# Substitutions in a minibinder against an anti-sigma factor antagonist

The target was an anti-sigma factor antagonist from Coriobacteriaceae.

Target sequence: MDLGITKNPSPEAYTISITGEIDISNADALRSAIDLALEQPTEKVVLDFSQVSYIDSTGIGVLVGAAHHAADRERGFAVINAQPGVMRVAQLLGVAEEIGITAA

Starting sequence of the 74-residue minibinder: SEEARRAFALEARIFGANLAPDPETGEELARRYLEVRAGKLSKEAFFEAFREKAGVPDPERSFERLEADVAQFQ

Computed backbone of the complex, before any changes:
């Protein structure tokens, strides 16, 4: 299932709004969107997860990798507006702080 | 293998965490899924419990997603 991906570039924060369910079938699209944002002149990349209803372990791995990629480029990275289920997954896997994920 | 079993059990817990209204219900759904995989619970009984507790619009699609995720550990 395809993700809804909407990009709002800016020098202070490149925001990517994601809609849908993140799993192995679309995780590469999410990874590519983040990688492209990190190629742009911005101080940080922010993922808006307000419309994300599901994330599996593959999706979480993409977020962990993205946080590390951003750090390697000395850029900020955050995931905001996480729904309760997504927040629980990040907490269950012990990576909530590493990926900078916060609840709605 | 034992590593695969642990990974696949973790995917079931992730599934429950995503879709249940609270952590305790999520863990229960994960346990029920493992019972289906072990032949101790029918898929129909699982769907009935899952539909009631999780409140998702398409529980069969959600189940198929979980099956696809766990297949990578086989």
């Amino acid at each position: 299932m395809d993700l809804g991906i909407t990009k709002n570039p800016s020098p202070e924060a490149y925001t990517i709004s994601i809609t849908g369910e993140i799993d192995i079938s679309n995780a590469d699209a999410l990874r590519s969107a983040i990688d492209l944002a990190l190629e742009q002149p911005t101080e940080k990349v922010v993922l808006d997860f307000s419309q994300v209803s599901y994330i599996d372990s593959t999706g979480i791995g993409v977020l962990v990798g993205a946080a590390h990629h951003a750090a390697d480029r000395e850029r900020g990275f955050a995931v905001i507006n996480a729904q309760p289920g997504v927040m629980r997954v990040a907490q269950l896997l012990g990576v909530a702080e590493e990926i900078g994920i916060t609840a709605a | 293998s034992e590593e695969a079993r642990r990974a696949f059990a973790l995917e079931a817990r992730i599934f429950g965490a995503n879709l249940a209204p609270d952590p305790e219900t999520g863990e229960e759904l994960a346990r029920r899924y493992l019972e289906v995989r072990a032949g101790k619970l029918s898929k129909e009984a699982f769907f009935e419990a899952f539909r009631e507790k999780a409140g998702v619009p398409d529980p069969e699609r959600s189940f198929e997603r979980l099956e696809a995720d766990v297949a990578q550990f086989q």

Every structure and outcome reported here came from computational prediction rather than measurement.

## Trial 1: Arg13 to Val

With Arg13 to Val in the binder's first helix, affinity for the target was estimated to be far lower than that of the starting design, which served as the baseline. Arg13 had rested against the target's Leu92, whereas the variant could not be placed on the target with confidence.

Although arginine is charged at its tip, its long hydrocarbon stem can cover a nonpolar neighbour. Valine has less reach and is less suited to a helix, and either property may have contributed. Arg13 was kept.

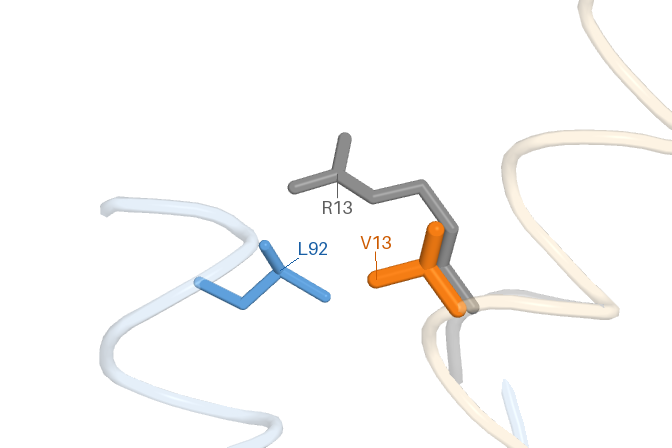
Arg13 to Val beside the target's Leu92, with the old side chain in gray, the new one in orange and the target residue in blue. The close-ups each come from a single predicted structure, whose polar contacts are dashed; some don't hold up in repeat predictions, and the text doesn't count them.

## Trial 2: Glu11 to Ala

With Glu11 to Ala, also in helix 1, the binder was expected to bind about as well as before. Glu11 had formed a hydrogen bond with the target's Ser57, and alanine made no consistent contact.

That bond apparently added little, perhaps because polar groups must give up bonds to water in order to pair with each other. The baseline was unchanged.

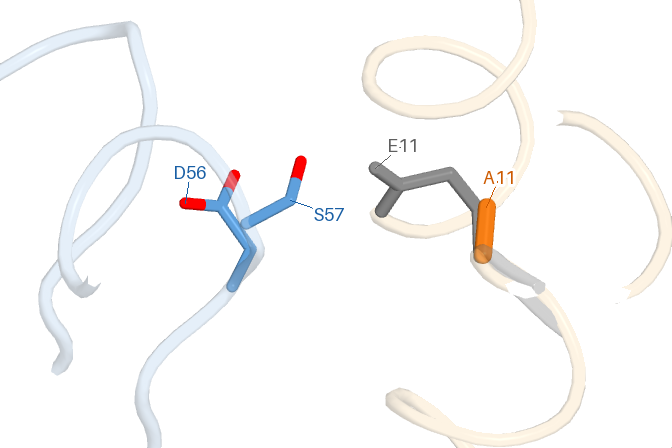
Glu11 to Ala, shown with the target's Asp56 and Ser57.

## Trial 3: Arg61 to Phe and Arg65 to Val

Once Arg61 to Phe and Arg65 to Val were introduced into the binder's fourth helix, the predicted interaction weakened. Both arginines had formed salt bridges with the target's Glu21, and Arg65 had also paired with target Asp23 and lain against target Tyr54. No reliable bound arrangement emerged for the variant.

Nonpolar side chains cannot balance the charge of an acidic loop, which plausibly explained the loss, although the cost could not be divided between the two substitutions. Neither was carried forward.

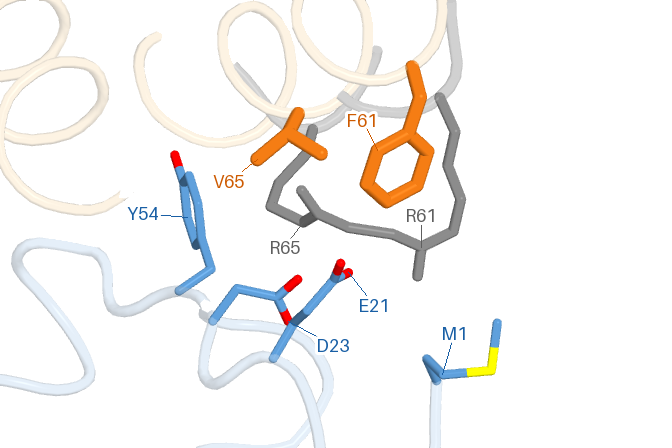
Arg61 to Phe and Arg65 to Val, overlaid on the baseline's pose near the target's Glu21, Asp23 and Tyr54.

## Trial 4: Asn18 to Gly

When Asn18 to Gly was present in helix 1, the binder's hold on the target was predicted to loosen greatly. Asn18 had touched the target's Tyr54 and hydrogen-bonded to the backbone of its Ile55. With glycine, the binder's position became uncertain.

Glycine has no side chain to make either contact, and its flexibility tends to destabilize helices. This baseline may have been sensitive to either change, and it kept Asn18.

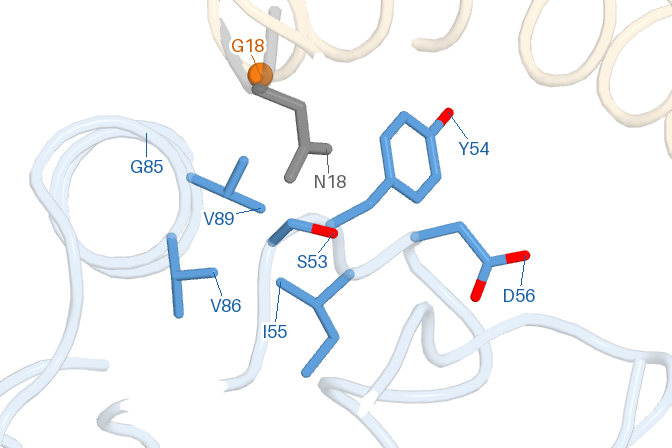
Asn18 to Gly, laid onto the baseline's pose, with target residues including Tyr54, Ile55 and Val89.

## Trial 5: Ala17 to Asp

Set against the baseline, the variant with Ala17 to Asp in helix 1 was predicted to bind much more weakly. Ala17 had sat against the target's Arg88 and hydrogen-bonded to it through the binder's backbone. The variant gave no dependable model of the complex.

An acid near an arginine might look attractive, but a salt bridge needs suitable geometry. Aspartate is a poor helix former, and here it may also have brought a charge too near the target's nonpolar Val89 and Leu92. The substitution was dropped.

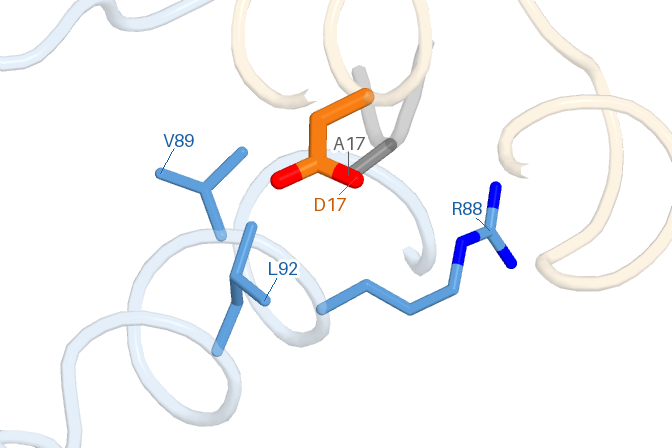
Ala17 to Asp, superimposed on the baseline's pose beside the target's Arg88, Val89 and Leu92.

## Trial 6: Ile14 to Tyr and Leu19 to Met

The variant combining Ile14 to Tyr and Leu19 to Met, both in helix 1, had an estimated affinity far below the baseline's. Ile14 had nestled among the target's Asp56, Ser57, Val89 and Leu93, while Leu19 had touched target Tyr54. The variant's contacts could not be assigned reliably.

A side chain surrounded as Ile14 was probably had little room to grow into a tyrosine. The methionine could also have contributed, since neither substitution was tried alone. Both were discarded.

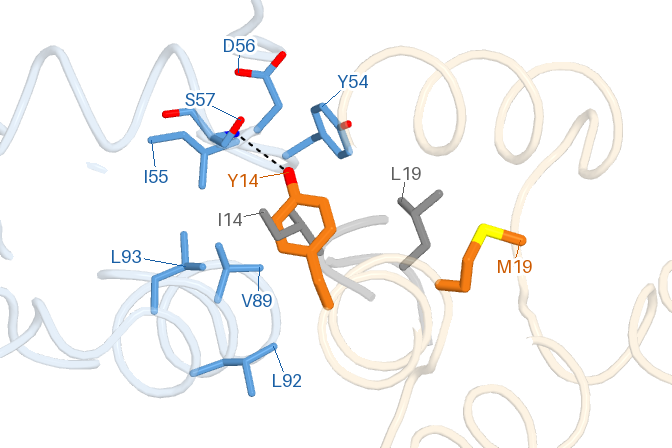
Ile14 to Tyr and Leu19 to Met, with target residues including Tyr54, Asp56, Ser57, Val89 and Leu93.

## Trial 7: Asn18 to Ala

With Asn18 to Ala in helix 1, the binder was expected to bind far less avidly. Where asparagine had engaged the target's Tyr54 and the backbone of Ile55, the alanine variant had no trustworthy placement.

Alanine favors helices, so glycine's flexibility was unlikely to be the whole explanation for trial 4. This particular baseline seemed to depend on the contacts of the asparagine side chain, which stayed.

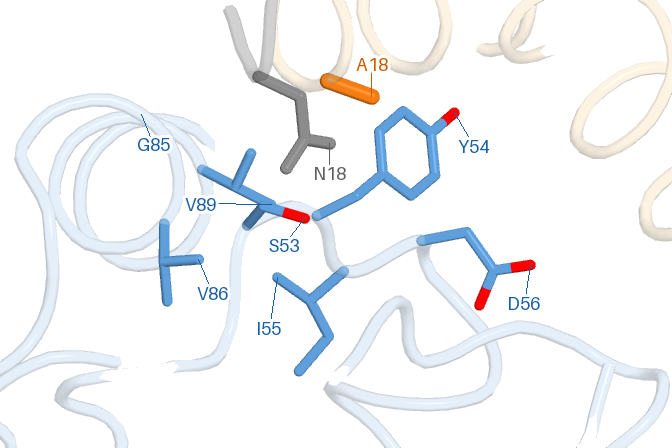
Asn18 to Ala, overlaid on the baseline's pose near the target's Tyr54, Ile55 and Val89.

## Trial 8: Asn18 to Met

Once Asn18 to Met was introduced at the same binder position, the modelled interaction weakened sharply. The asparagine's contacts with target Tyr54 and Ile55 again gave way to an uncertain complex.

Methionine offers ample surface for packing but cannot reproduce an amide's hydrogen bonding. Nonpolar bulk was apparently no replacement for that short polar group, and the baseline stood.

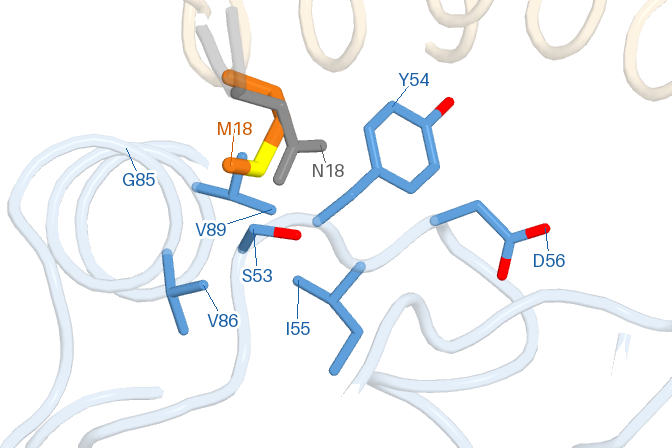
Asn18 to Met among target residues including Tyr54, Ile55, Val86 and Val89.

## Trial 9: Asp69 to Ser

With Asp69 to Ser present in helix 4, the binder's hold on the target was predicted to tighten. Asp69 had pressed against the target's Asp56, bringing two negative charges together. Serine formed a hydrogen bond with that same residue, and exchanging repulsion for a small, neutral donor was the likely source of the gain.

Elsewhere, binder Glu11 gained a hydrogen bond to the backbone of target Ser57 but came close to the like charge of Asp56, and binder Arg65 lost its salt bridge with target Asp23. A favorable substitution therefore did not have to improve every contact. This variant became the baseline.

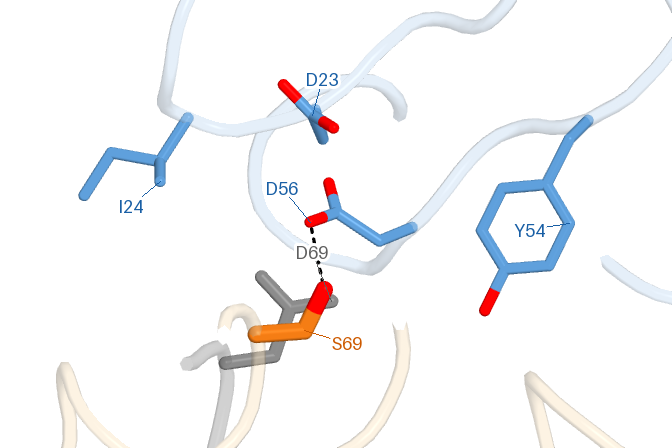
Asp69 to Ser, shown with the target's Asp23, Ile24, Tyr54 and Asp56.

## Trial 10: Ala17 to Gly

Compared with the new baseline, the variant with Ala17 to Gly in helix 1 was computed to bind far more weakly. In that baseline, Ala17 touched the target's Arg88 and Val89 and made its backbone hydrogen bond to Arg88. The glycine variant found no convincing position on the target.

Glycine can in principle make the same backbone bond, so the loss pointed to the missing methyl group, which may have both supplied packing and steadied the helix. Ala17 was retained.

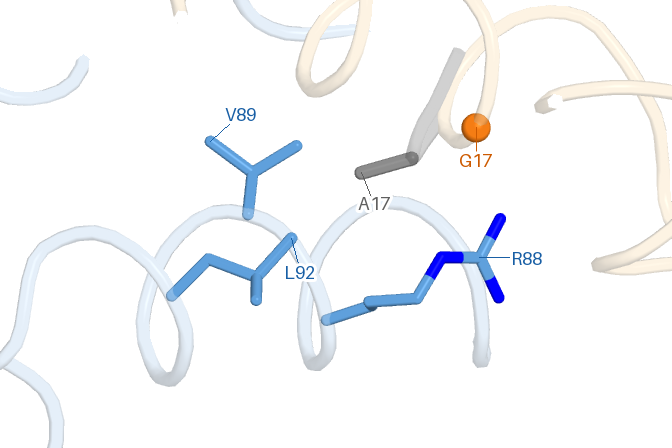
Ala17 to Gly beside the target's Arg88, Val89 and Leu92.

## Trial 11: Phe50 to Leu

For Phe50 to Leu, in the binder's third helix, affinity was estimated to be far higher than the baseline's. Neither residue made a lasting contact with the target, and the only new contact was between binder Arg65 and target Asp23.

The contacts did not explain so large a gain. Leucine may have let the binder's helices settle together more favorably, but that remained conjecture. The substitution joined Ser69 in the baseline.

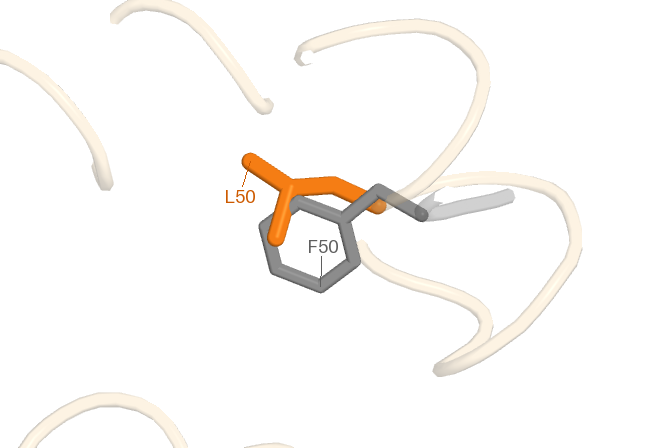
Phe50 to Leu, with no target residue near enough to be drawn.

## Trial 12: Gln72 to Met

With Gln72 to Met in helix 4, the binder was expected to bind much as before. Gln72 had lain against the target's Ile24 and hydrogen-bonded to its Thr58. Methionine preserved the packing and lost the bond.

Either the bond was worth little or a more hydrophobic contact made up for it. With no clear gain, the baseline kept Gln72.

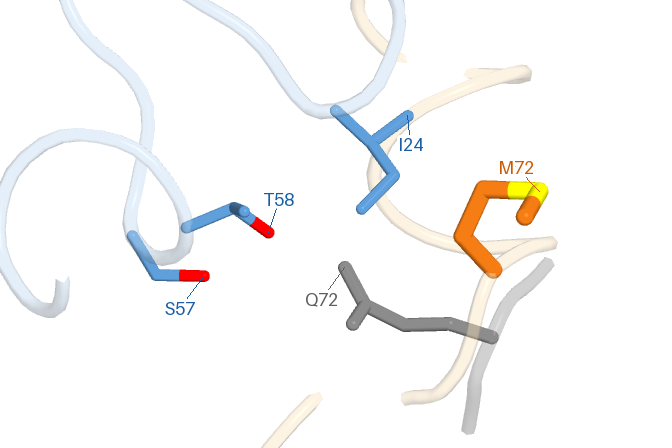
Gln72 to Met near the target's Ile24, Ser57 and Thr58.

## Trial 13: Phe8 to Ile and Ala68 to Arg

Once Phe8 to Ile in helix 1 and Ala68 to Arg in helix 4 were introduced, the predicted interaction strengthened. Binder position 8 had no persistent target contact before or after. Ala68 had only grazed the target's Ile24, whereas arginine formed a salt bridge with target Asp23, against which binder Arg65 no longer packed.

The new charge pair on the target's acidic loop was the most visible explanation, although an indirect contribution from Ile8 could not be excluded. Both substitutions entered the baseline.

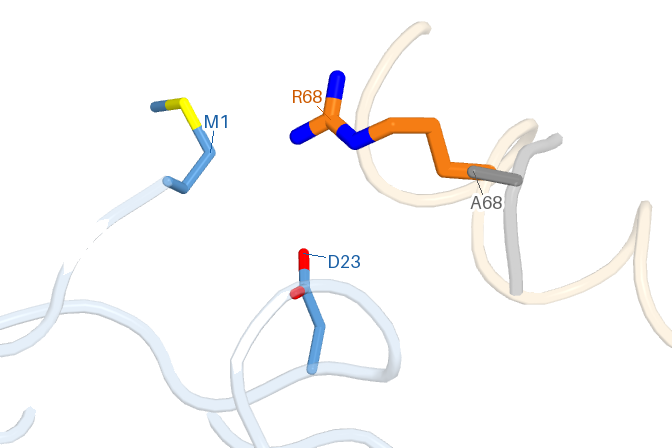
Ala68 to Arg, shown with the target's Met1 and Asp23.

## Trial 14: Phe15 to Ile

When Phe15 to Ile was present in helix 1, the binder's modelled hold loosened greatly. Isoleucine still touched the target's Tyr54, as phenylalanine had, but binder Asn18 lost a contact that it made with target Val89 in the baseline.

Keeping a contact did not guarantee keeping its quality. A broad, flat ring probably suited the tyrosine better than a branched aliphatic group did. Phe15 stayed.

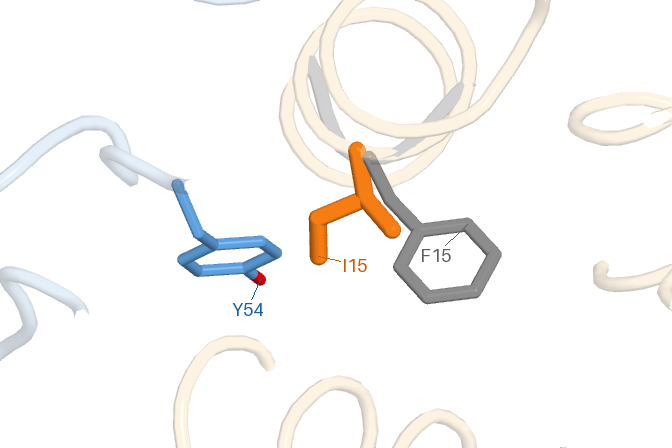
Phe15 to Ile beside the target's Tyr54.

## Trial 15: Phe15 to Val

Against the same baseline, the Phe15 to Val variant was predicted to bind much more weakly. Valine scarcely reached the target's Tyr54. Packing was also lost between binder Asn18 and target Val89, and between binder Ser69 and target Asp56.

Together with trial 14, this suggested that the aromatic ring both covered Tyr54 and helped to seat other parts of the interface. Valine was not adopted.

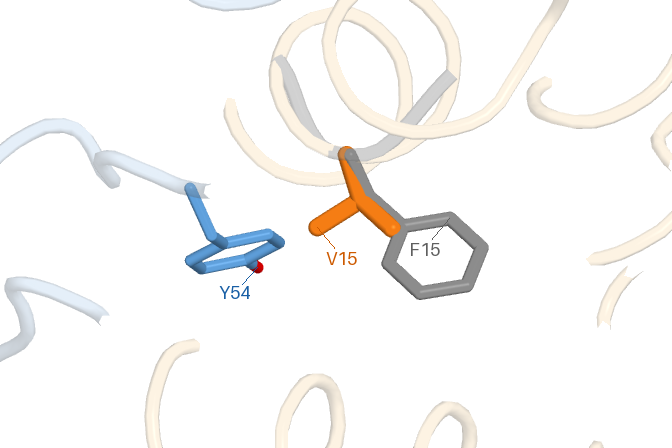
Phe15 to Val beside the target's Tyr54.

## Trial 16: Ala17 to His

The affinity of the variant with Ala17 to His in helix 1 was estimated to be close to the baseline's. Histidine kept the backbone hydrogen bond to the target's Arg88 but leaned on target Leu92 in place of Arg88 and Val89. Binder Asn18 also lost its contact with Val89.

The position evidently had room for a ring, with new packing perhaps offsetting the old. Size alone was thus an unlikely explanation for aspartate's result, though that came from an earlier baseline. Ala17 remained.

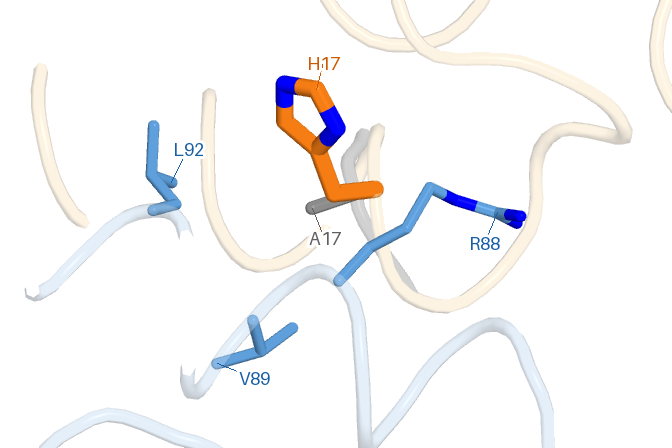
Ala17 to His, shown with the target's Arg88, Val89 and Leu92.

## Trial 17: Leu10 to Arg and Ala17 to Tyr

With Leu10 to Arg and Ala17 to Tyr together in helix 1, the binder was expected to bind about as avidly as the baseline. Arginine lay against the target's Leu93 as leucine had, presumably using its hydrocarbon stem. Tyrosine kept both the backbone bond and the packing with target Arg88, and traded the contact with Val89 for one with Leu92.

Both positions seemed to go on covering the target's helix, although opposing effects could have cancelled within the pair. Neither substitution was carried forward.

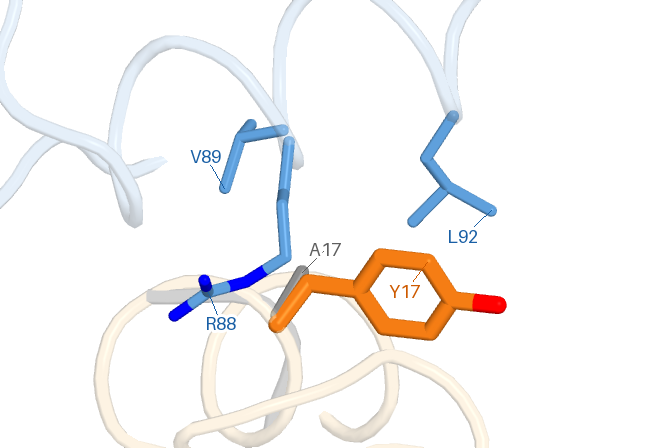
Ala17 to Tyr near the target's Arg88, Val89 and Leu92.

## Trial 18: Asn18 to Ala

Once Asn18 to Ala was introduced into helix 1 of the current baseline, the predicted interaction persisted almost unaltered. Alanine still touched the target's Tyr54, but lost the contact with Val89 and the hydrogen bond to the backbone of Ile55.

The same substitution had been very costly in trial 7. The binder had since acquired Ile8, Leu50, Arg68 and Ser69, and may have gained enough support to spare the asparagine. The effect of a substitution thus depended on the design that received it. Asn18 was kept.

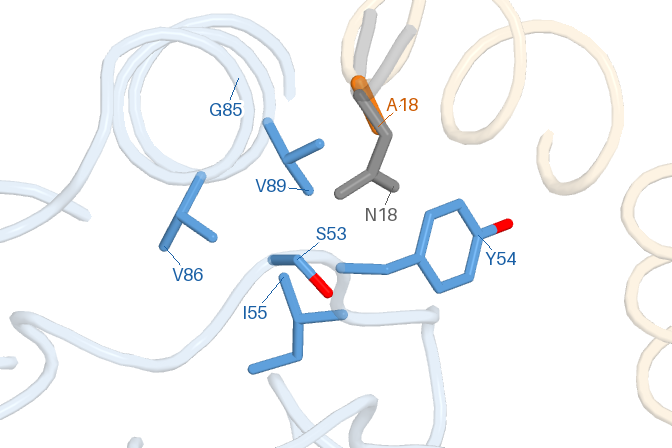
Asn18 to Ala, with target residues including Tyr54, Ile55 and Val89.

## Trial 19: Ala17 to Tyr

With Ala17 to Tyr as the only substitution, the binder's hold was predicted to stay about the same. As in trial 17, this helix 1 tyrosine maintained the backbone bond and packing with the target's Arg88 and touched Leu92 instead of Val89.

Because tyrosine alone was roughly neutral, Leu10 to Arg had probably been roughly neutral as well. The baseline was unchanged.

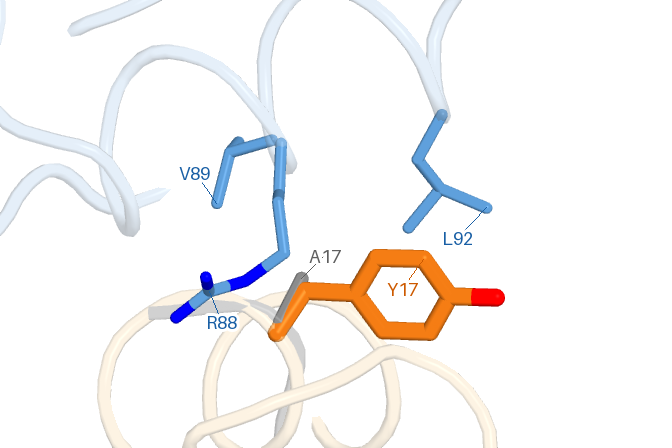
Ala17 to Tyr beside the target's Arg88, Val89 and Leu92.

## The resulting design

The best design overall was the variant from trial 13, which carried Phe8 to Ile, Phe50 to Leu, Ala68 to Arg and Asp69 to Ser. Its interface was modelled with confidence, and its predicted binding was far stronger than that of the starting design.

Final sequence: SEEARRAIALEARIFGANLAPDPETGEELARRYLEVRAGKLSKEAFFEALREKAGVPDPERSFERLERSVAQFQ

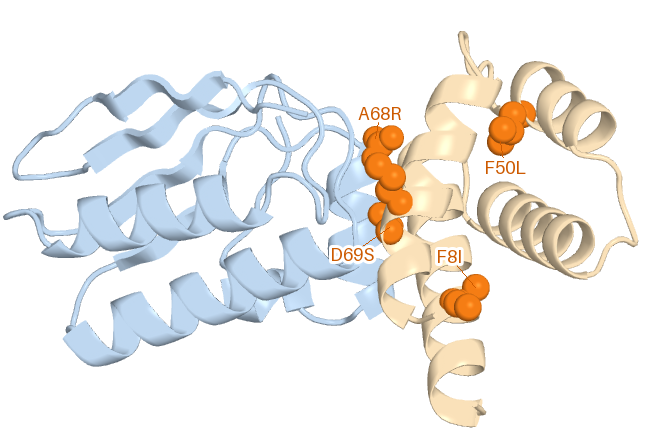
The whole final complex, with the target in pale blue, the binder in pale orange and the side chains that differ from the start as orange spheres.

## What this target wants from a binder

Along the binder's first helix, the predictions favored an aromatic ring at position 15 against the target's Tyr54, and a long side chain at position 13 against target Leu92. Smaller, branched replacements fared badly at both. Binder Ile14 fitted against target Val89 and Leu93 and seemed worth preserving, although it was changed only as part of a pair.

At binder position 17, whose backbone bonded to target Arg88, the predictions accepted alanine, histidine or tyrosine, and disfavored glycine and aspartate on the earlier baselines where they were tried. Asparagine was the safest choice at position 18, where it bonded to the backbone of target Ile55, with alanine tolerated only in the improved design. Binder positions 10, 11 and 72 accepted the replacements tried.

Along the fourth helix, the predictions favored complementing the target's acidic loops. That meant arginines at binder positions 61, 65 and 68 facing target Glu21 and Asp23, on the evidence of paired substitutions, and a small, neutral hydrogen-bond donor at position 69 facing target Asp56. They argued against an acid at 69 and against making both 61 and 65 nonpolar. Away from the interface, they strongly favored leucine over phenylalanine at binder position 50, so positions without steady target contact deserved attention too.